Mutating a minibinder against a Streptomyces flavoprotein

The starting design is a 63-residue minibinder that lays its second strand along the target, a Streptomyces flavoprotein domain-containing protein, and rests a helix beside that strand. All structures and binding changes here are a computational model's predictions, not experimental observations.

Target sequence: MTPQVLYLIACAAGPTQRDVLPKAEAMLVAPLSCTSLNKWANGIADTLAIGLVSEGVNMGVPVLAMPYFNQAQGRQPAVPRSVADLRAQNVKYLDGPAGYELHPPKQGAPAAFPWERALRALEEVVSG

Starting binder: RQEIIEVNPNPDKRLIYLVMKFNLDGDGSEEDVEEMIDLAVEAARRRPELRFRIIIDVEPADN

Predicted structure:
């Protein structure tokens, strides 16, 4: 039985999905939208990817997150609550000067997203 | 919608999940999403000792 067929059988059985997937050294959630931040912090794992990340946190896999949204979205009162909740779960939330500083409305640019900063933070976690 | 990209796919390498979560309810556009994905893949390729499984999820503005 090939690894792919075994994986499919395990997924159909349900609760062993992560037991047949390769274990990750770390997980990085970047960019992280404001909507996804709030859903994740409130336990709304409405995608397979956030479900995997949530289980990784509970299993002690290092998880980092870097936000990408504008300052008006960031003033939403749910955002500071959501960030505090993720940090309490030991998620490294990479904001501010050492991460991504939120941009003014309509001033976002993909080229300004600091991928090298995010990946260096990831590398430090997997080296340690 | 959802997409999966593998970068540096060598089973002997250290596995990293990169989860990209976009929502089109802000300043973003489909073109910005595509540019961000290209930049992420290029950054991942500069780290050939890491195997990336990139999971991309784009939520429409009316969700």
């Amino acid at each position: 039985m090939t690894p792919q067929v075994l994986y499919l059988i395990a997924c159909a059985a349900g609760p062993t999905q992560r037991d047949v997937l390769p274990k990750a050294e770390a997980m990085l959630v970047a960019p992280l939208s404001c909507t996804s931040l709030n859903k994740w912090a409130n336990g709304i794992a409405d995608t397979l990817a956030i479900g995997l990340v949530s289980e990784g946190v509970n299993m002690g896999v290092p998880v980092l997150a870097m936000p990408y949204f504008n300052q008006a979205q960031g003033r939403q009162p749910a955002v500071p609550r959501s960030v505090a909740d993720l940090r309490a779960q030991n998620v490294k939330y990479l904001d501010g000067p050492a991460g991504y500083e939120l941009h003014p409305p309509k001033q976002g640019a993909p080229a300004a997203f600091p991928w090298e900063r995010a990946l260096r933070a990831l590398e430090e976690v997997v080296s340690g | 919608r959802q997409e999966i990209i593998e970068v540096n796919p060598n089973p002997d390498k250290r596995l990293i999940y990169l989860v990209m979560k976009f929502n089109l309810d802000g300043d973003g556009s489909e073109e910005d999403v595509e540019e961000m994905i290209d930049l992420a893949v290029e950054a991942a390729r500069r780290r050939p000792e890491l195997r990336f499984r990139i999971i991309i999820d784009v939520e429409p503005a009316d969700n």

Binder residues L15, Y17, V19 and K21 make backbone hydrogen bonds along the target from E25 to S33. The binder's L18, M20, M36, A40 and A43 gather around target W115. At the edges, binder R14 pairs with target E25, and binder R46 and R47 pair with target E116, with R47 also reaching target E123.

Mutations are always in the binder. Each round is compared with the reference, meaning the best design so far, beginning with the starting one.

Round 1. F22Y/E59A leaves predicted binding about the same and is not kept. Tyrosine holds the phenylalanine's contact with target P31 and adds target Y68. Alanine gives up a salt bridge to target K39, but also removes a negative charge from beside target D46. These changes may each be minor, or they may cancel.

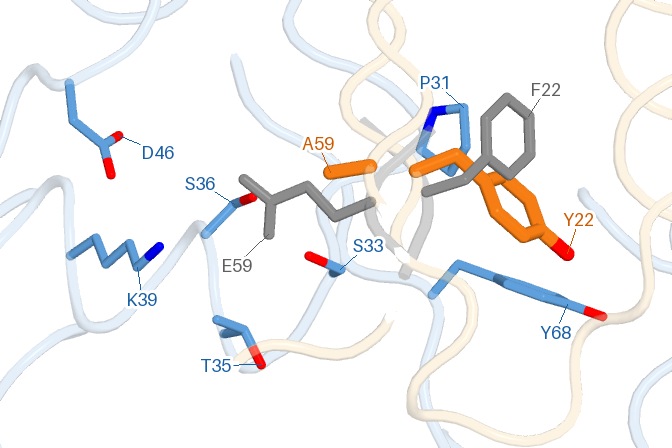
F22Y/E59A near target P31, K39, D46 and Y68, with old side chains in gray, new ones in orange and target residues in blue. Throughout, dashed lines are the polar contacts of just the one model drawn; the description keeps to bonds found in a majority of the models.

Round 2. N23Q/D27V underperforms in silico. Glutamine trades packing against target T35 for a hydrogen bond to it. Valine loses all of the aspartate's contacts, including hydrogen bonds to target N70, H103 and the K106 backbone. Stripping that polar anchor from the binder's loop is the likelier cost, although the pair doesn't isolate it.

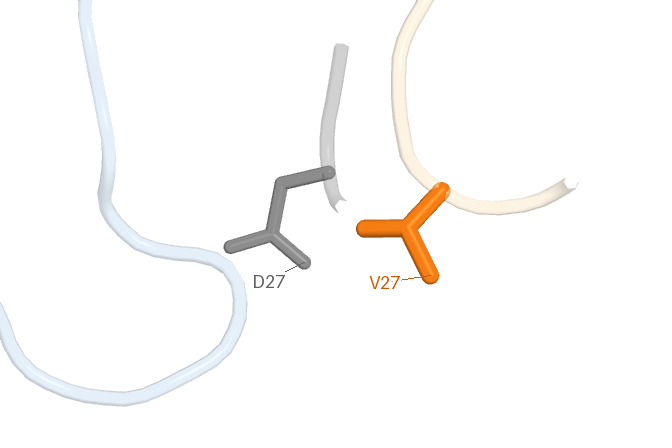
D27V, with the old binder laid onto the new pose and no target residue close enough to be drawn.

Round 3. F22W/A40K is disfavored by the calculation. Tryptophan adds target S33 and Y68 to the P31 contact, and lysine hydrogen-bonds to the target's A30 backbone while still touching W115. However, binder L18 and M20 both lose W115. A long, charged side chain replacing alanine may disturb that hydrophobic cluster, but either mutation could be responsible.

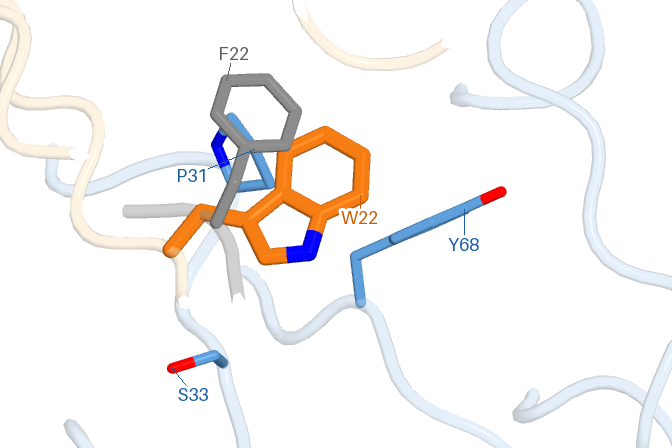
F22W with target P31, S33 and Y68.

Round 4. F22V alone makes no real difference to predicted binding, so the reference stays. Valine still reaches target P31, and binder K21 picks up target L32. An aromatic ring appears unnecessary at position 22, since a small hydrophobic side chain supplies the same contact.

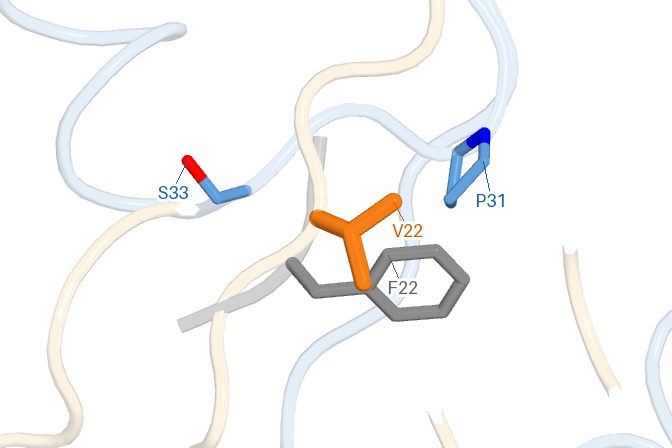
F22V beside target P31 and S33.

Round 5. Y17K/L18F is a much poorer predicted binder. Lysine preserves the backbone hydrogen bonds and touches target M27, but loses the ring's packing on target A24 and L52. Phenylalanine adds target A30 to the leucine's L28 and W115 contacts. Further along, binder R14 loses its salt bridge to target E25. Lost hydrophobic cover and added bulk could both be unsettling this end of the strand.

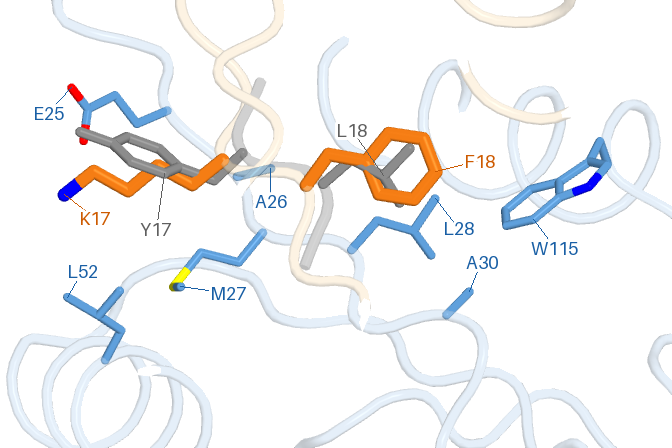
Y17K/L18F among target M27, L28, A30, L52 and W115.

Round 6. L18Y/D57Y is predicted to weaken binding greatly. Y18 reaches target A30 as well as L28 and W115, while binder A43 loses W115. Y57 packs against target Y7, T47 and A49, where the aspartate only grazed T47. Both mutations add contacts, so crowding is a plausible explanation, though the blame can't be divided.

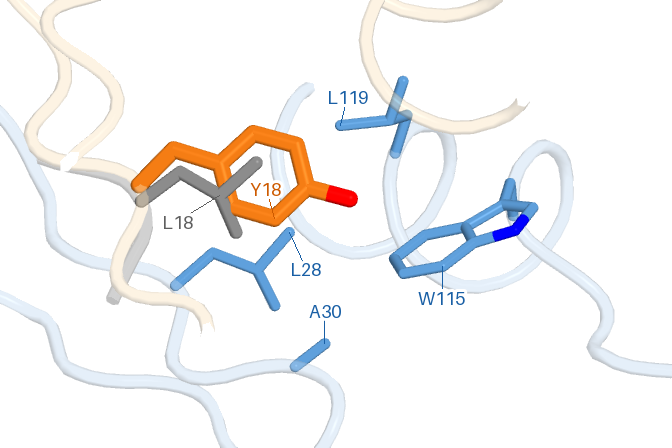
L18Y with target L28, A30, W115 and L119.

Round 7. R14M/M20W underperforms by a wide margin in silico. M14 still lies against target E25 and V126, but without the arginine's salt bridge or its hydrogen bond to the V126 backbone. W20 keeps target P31 and W115 and adds packing and a hydrogen bond at target A30. The binder's helix seems to shift: E35 and L39 move from target P110 to A111, and A43 leaves W115. Either the lost charge or the larger ring could matter.

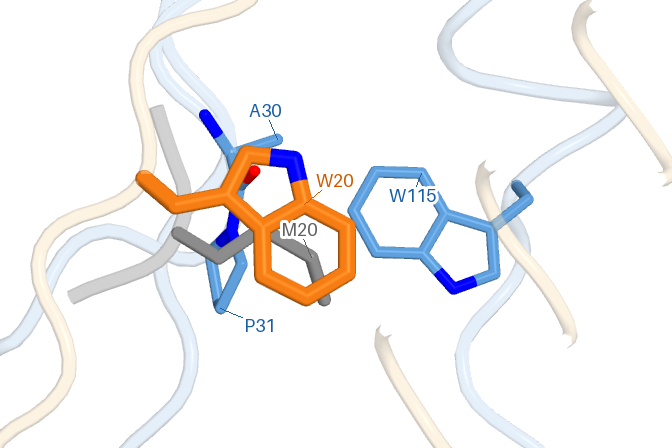
M20W next to target A30, P31 and W115.

Round 8. R14Y by itself is predicted to destabilize the complex. Like methionine, tyrosine retains the packing on target E25 and V126 while losing both polar interactions. This suggests that arginine's charged, hydrogen-bonding tip is what counts here, and that its loss explains part of round 7.

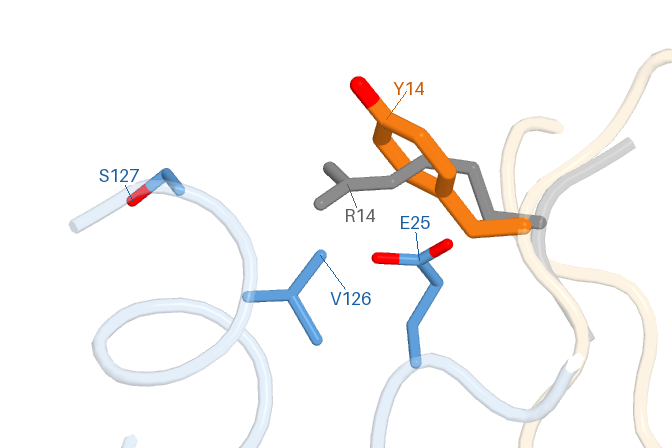
R14Y near target E25, V126 and S127.

Round 9. L15N/E35W gives a poorer predicted binder. Asparagine keeps the backbone hydrogen bond to target E25 but loses the leucine's packing on target P22, K23 and A24. Tryptophan extends the helix's contact from target P110 to A111 as well. Putting a polar group in place of the leucine is the more obvious liability, though this round alone can't establish that.

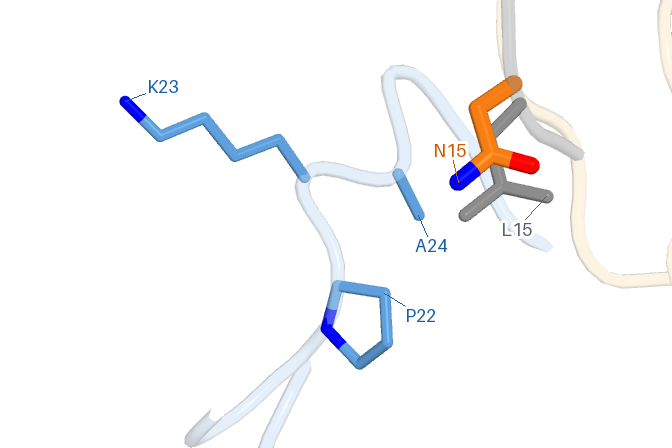
L15N beside target P22, K23 and A24.

Round 10. The calculation disfavors the single mutation A40N. Asparagine still touches target W115 and gains a hydrogen bond with it, yet binder M20 and M36 both lose that tryptophan. Lysine at this position also came with lost W115 packing in round 3. Alanine probably works because it leaves room for its hydrophobic neighbors.

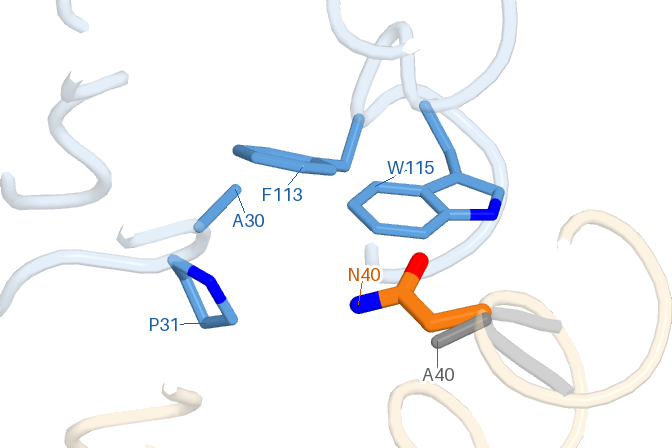
A40N with target A30, P31, F113 and W115.

Round 11. L18Y/E35Y is predicted to weaken binding. Y18 again adds target A30, this time with a hydrogen bond to its backbone, and Y35 touches target A111 instead of P110. Binder L39 moves from P110 to W115, which binder A43 loses. All three designs with a ring at position 18 fare worse, hinting that leucine fits better, although each carries a second mutation.

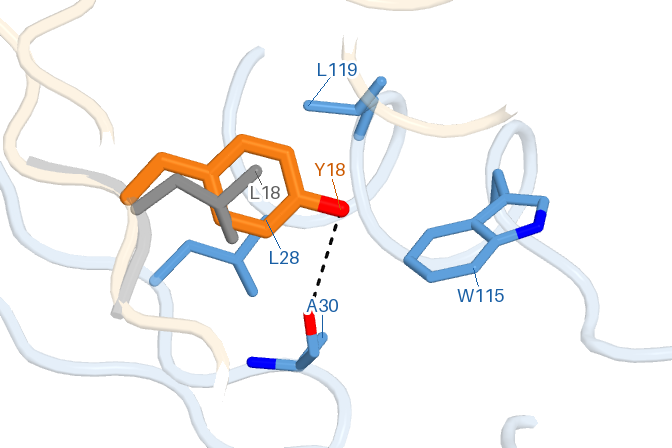
L18Y among target L28, A30, W115 and L119.

Round 12. K21L outperforms the reference in silico and takes its place. Leucine preserves the backbone hydrogen bonds to target P31 and S33 and the contact with target S36, while exchanging target I50 for V29. The lysine had no salt bridge here, so a compact hydrophobic side chain probably suits this largely nonpolar spot better. Binder D57 also gains a hydrogen bond to target T47, but that appeared in rounds 3 and 9 too.

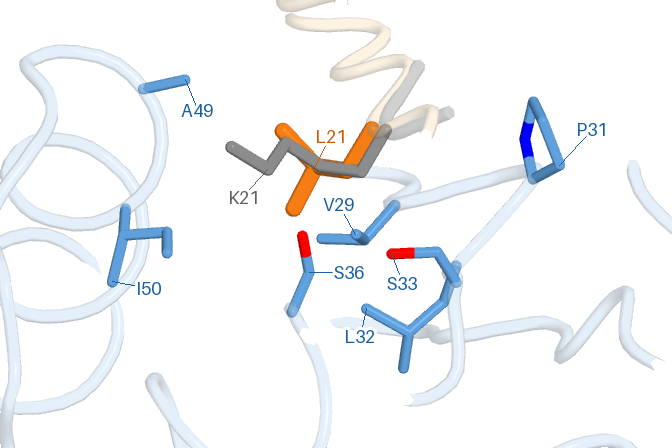
K21L with target V29, P31, S33, S36 and I50.

Round 13. E6L/E35W is about level with the new reference in the calculation and is not carried forward. Position 6 has no lasting target contact before or after. W35 again touches target P110 and A111, while binder N23 loses target T35. The tryptophan seems tolerated, which points toward L15N as the problem in round 9.

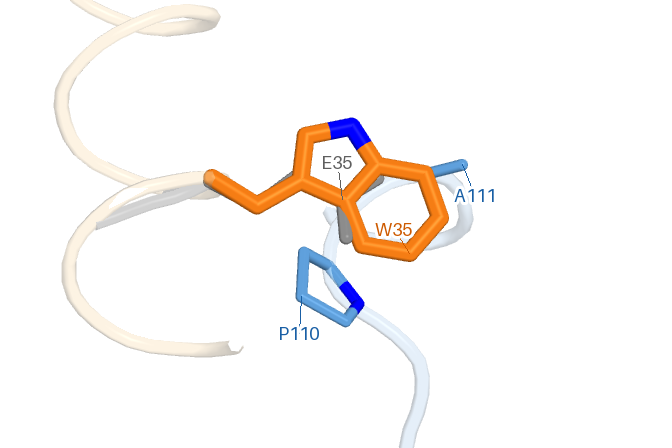
E35W against target P110 and A111.

Round 14. With Q2L, predicted binding is essentially unchanged, and so is the reference. Leucine settles against target L48, which the glutamine only brushed. Elsewhere, binder D57 swaps its packing from target T47 to A49, and binder I16 loses target A26. The new hydrophobic contact brings no evident net gain.

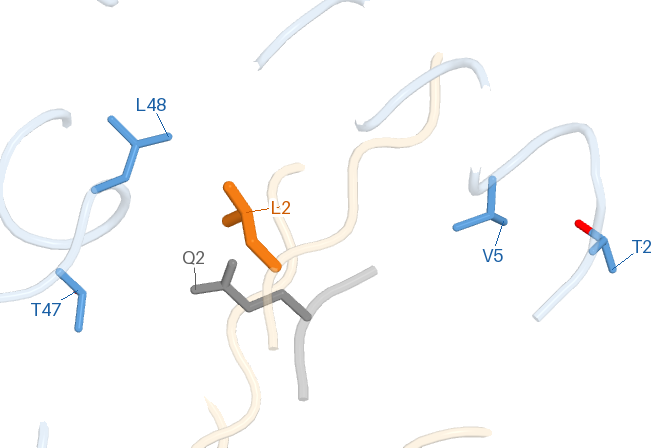
Q2L near target T2, V5, T47 and L48.

Round 15. L21Y is predicted to destabilize the complex. Tyrosine keeps target V29 and S36, adds L32, A49 and I50, and hydrogen-bonds to the backbone of the last two. The binder's backbone bond to target S33 disappears. Despite the extra contacts, the ring may be too bulky, or its hydroxyl too costly to bury, compared with leucine.

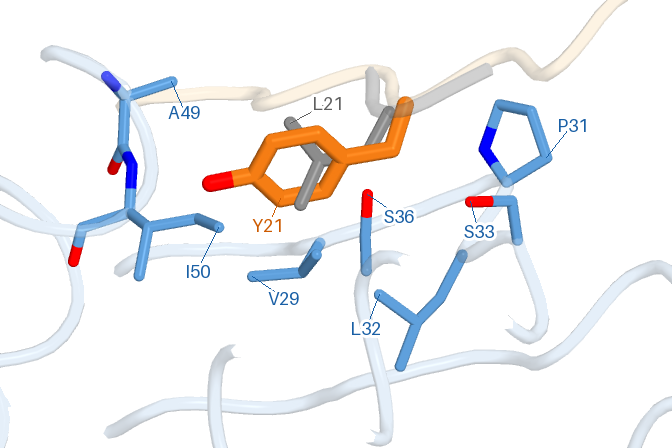
L21Y among target V29, L32, S33, S36, A49 and I50.

Round 16. N23Q/G28V is favored by the calculation and becomes the reference, retaining K21L. Glutamine touches target T35 but lacks the hydrogen bond the asparagine makes in the previous reference. Valine packs against target Y68, where glycine had no lasting contact, and binder D27 gains a hydrogen bond to target H103. Valine may both add hydrophobic contact and stiffen the loop, though neither mutation is tested alone.

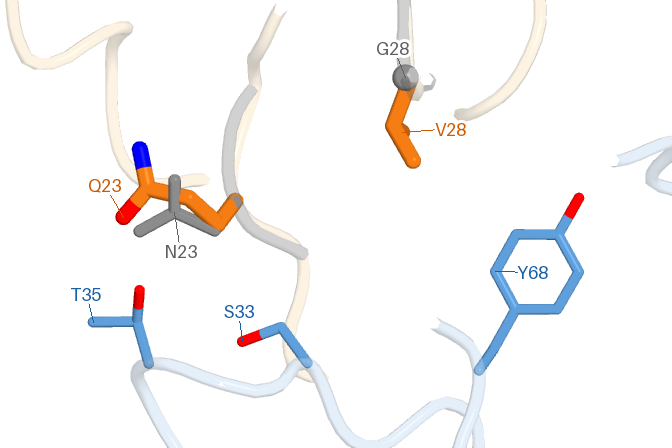
N23Q/G28V with target S33, T35 and Y68.

Round 17. L21K/Q23N, which restores two starting residues, underperforms in silico. Lysine exchanges target V29 for I50 and loses the backbone bond to target S33. Asparagine keeps target T35 and adds packing and a hydrogen bond at S33. The result agrees with round 12's preference for leucine, but leaves the role of position 23 unresolved.

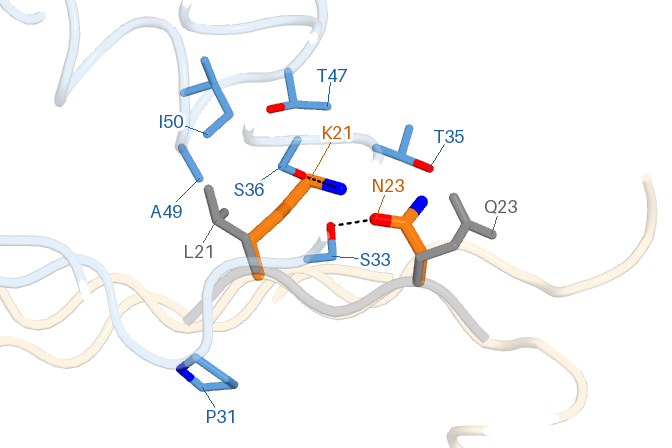
L21K/Q23N near target P31, S33, T35, S36 and I50.

Round 18. M20E/L21Y is strongly disfavored by the calculation. Glutamate touches the same target residues as methionine, A30, P31 and W115, placing a negative charge in nonpolar surroundings. Tyrosine makes much the same contacts as in round 15, but keeps the backbone bond to target S33. Since L21Y alone cost less, on an earlier reference, burying the glutamate probably adds to the penalty.

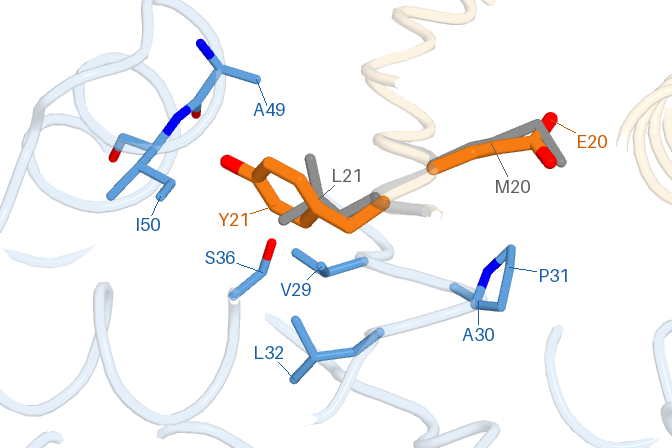
M20E/L21Y with target V29, A30, P31, L32, A49 and I50.

Round 19. E3R/D62P is a better predicted binder and is kept. Neither position has a lasting target contact before or after. Elsewhere, binder E59 regains its salt bridge to target K39, along with its proximity to the like-charged D46, and binder D27 loses its hydrogen bond to target N70. These contacts don't explain the gain. Removing two negative charges and adding a positive one could have an indirect effect.

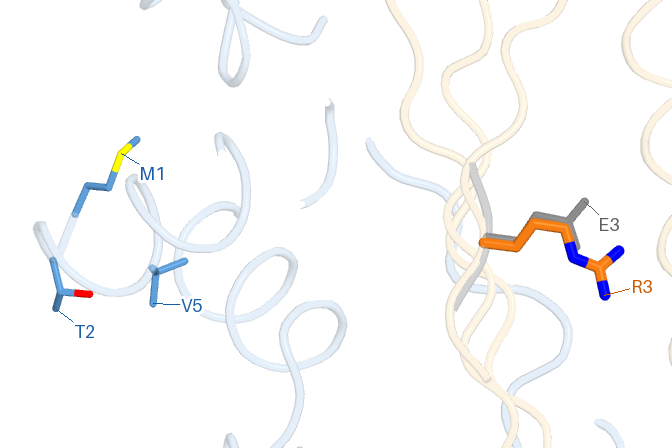
E3R near target M1, T2 and V5.

That last design is the best overall. It carries E3R/K21L/N23Q/G28V/D62P and far outperforms the starting design in silico, with a confidently modelled interface.

Final binder: RQRIIEVNPNPDKRLIYLVMLFQLDGDVSEEDVEEMIDLAVEAARRRPELRFRIIIDVEPAPN

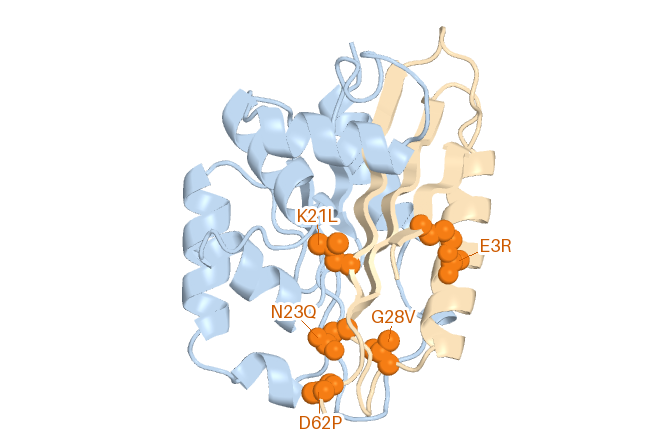
The whole final complex, with the target in pale blue, the binder in pale orange and the side chains that differ from the start as orange spheres.

For this target, the predictions favor a strand that pairs along target E25 to S33 and presents hydrophobic side chains of the right size. The clearest single-mutation evidence supports leucine over lysine or tyrosine at binder position 21, arginine over tyrosine at 14 and alanine over asparagine at 40. Paired mutations suggest keeping binder L15 and Y17 on the nonpolar stretch of the target around A24, and binder L18 and M20 against target W115, alongside the untested M36 and A43.

In the binder's loop, the predictions lean toward a hydrogen-bonding D27 near target H103 and K106, and a small hydrophobic V28 against target Y68. Binder positions 2 and 22, and probably 35, allow some variation. R3 and P62 help as a pair in the model, for unclear reasons.

The changes to avoid, on these predictions, are larger rings at binder positions 18, 20 and 21, polar or charged groups in the cluster around target W115, and loss of the salt bridge to target E25. An added contact or hydrogen bond often fails to improve predicted binding here, especially when existing packing is lost with it.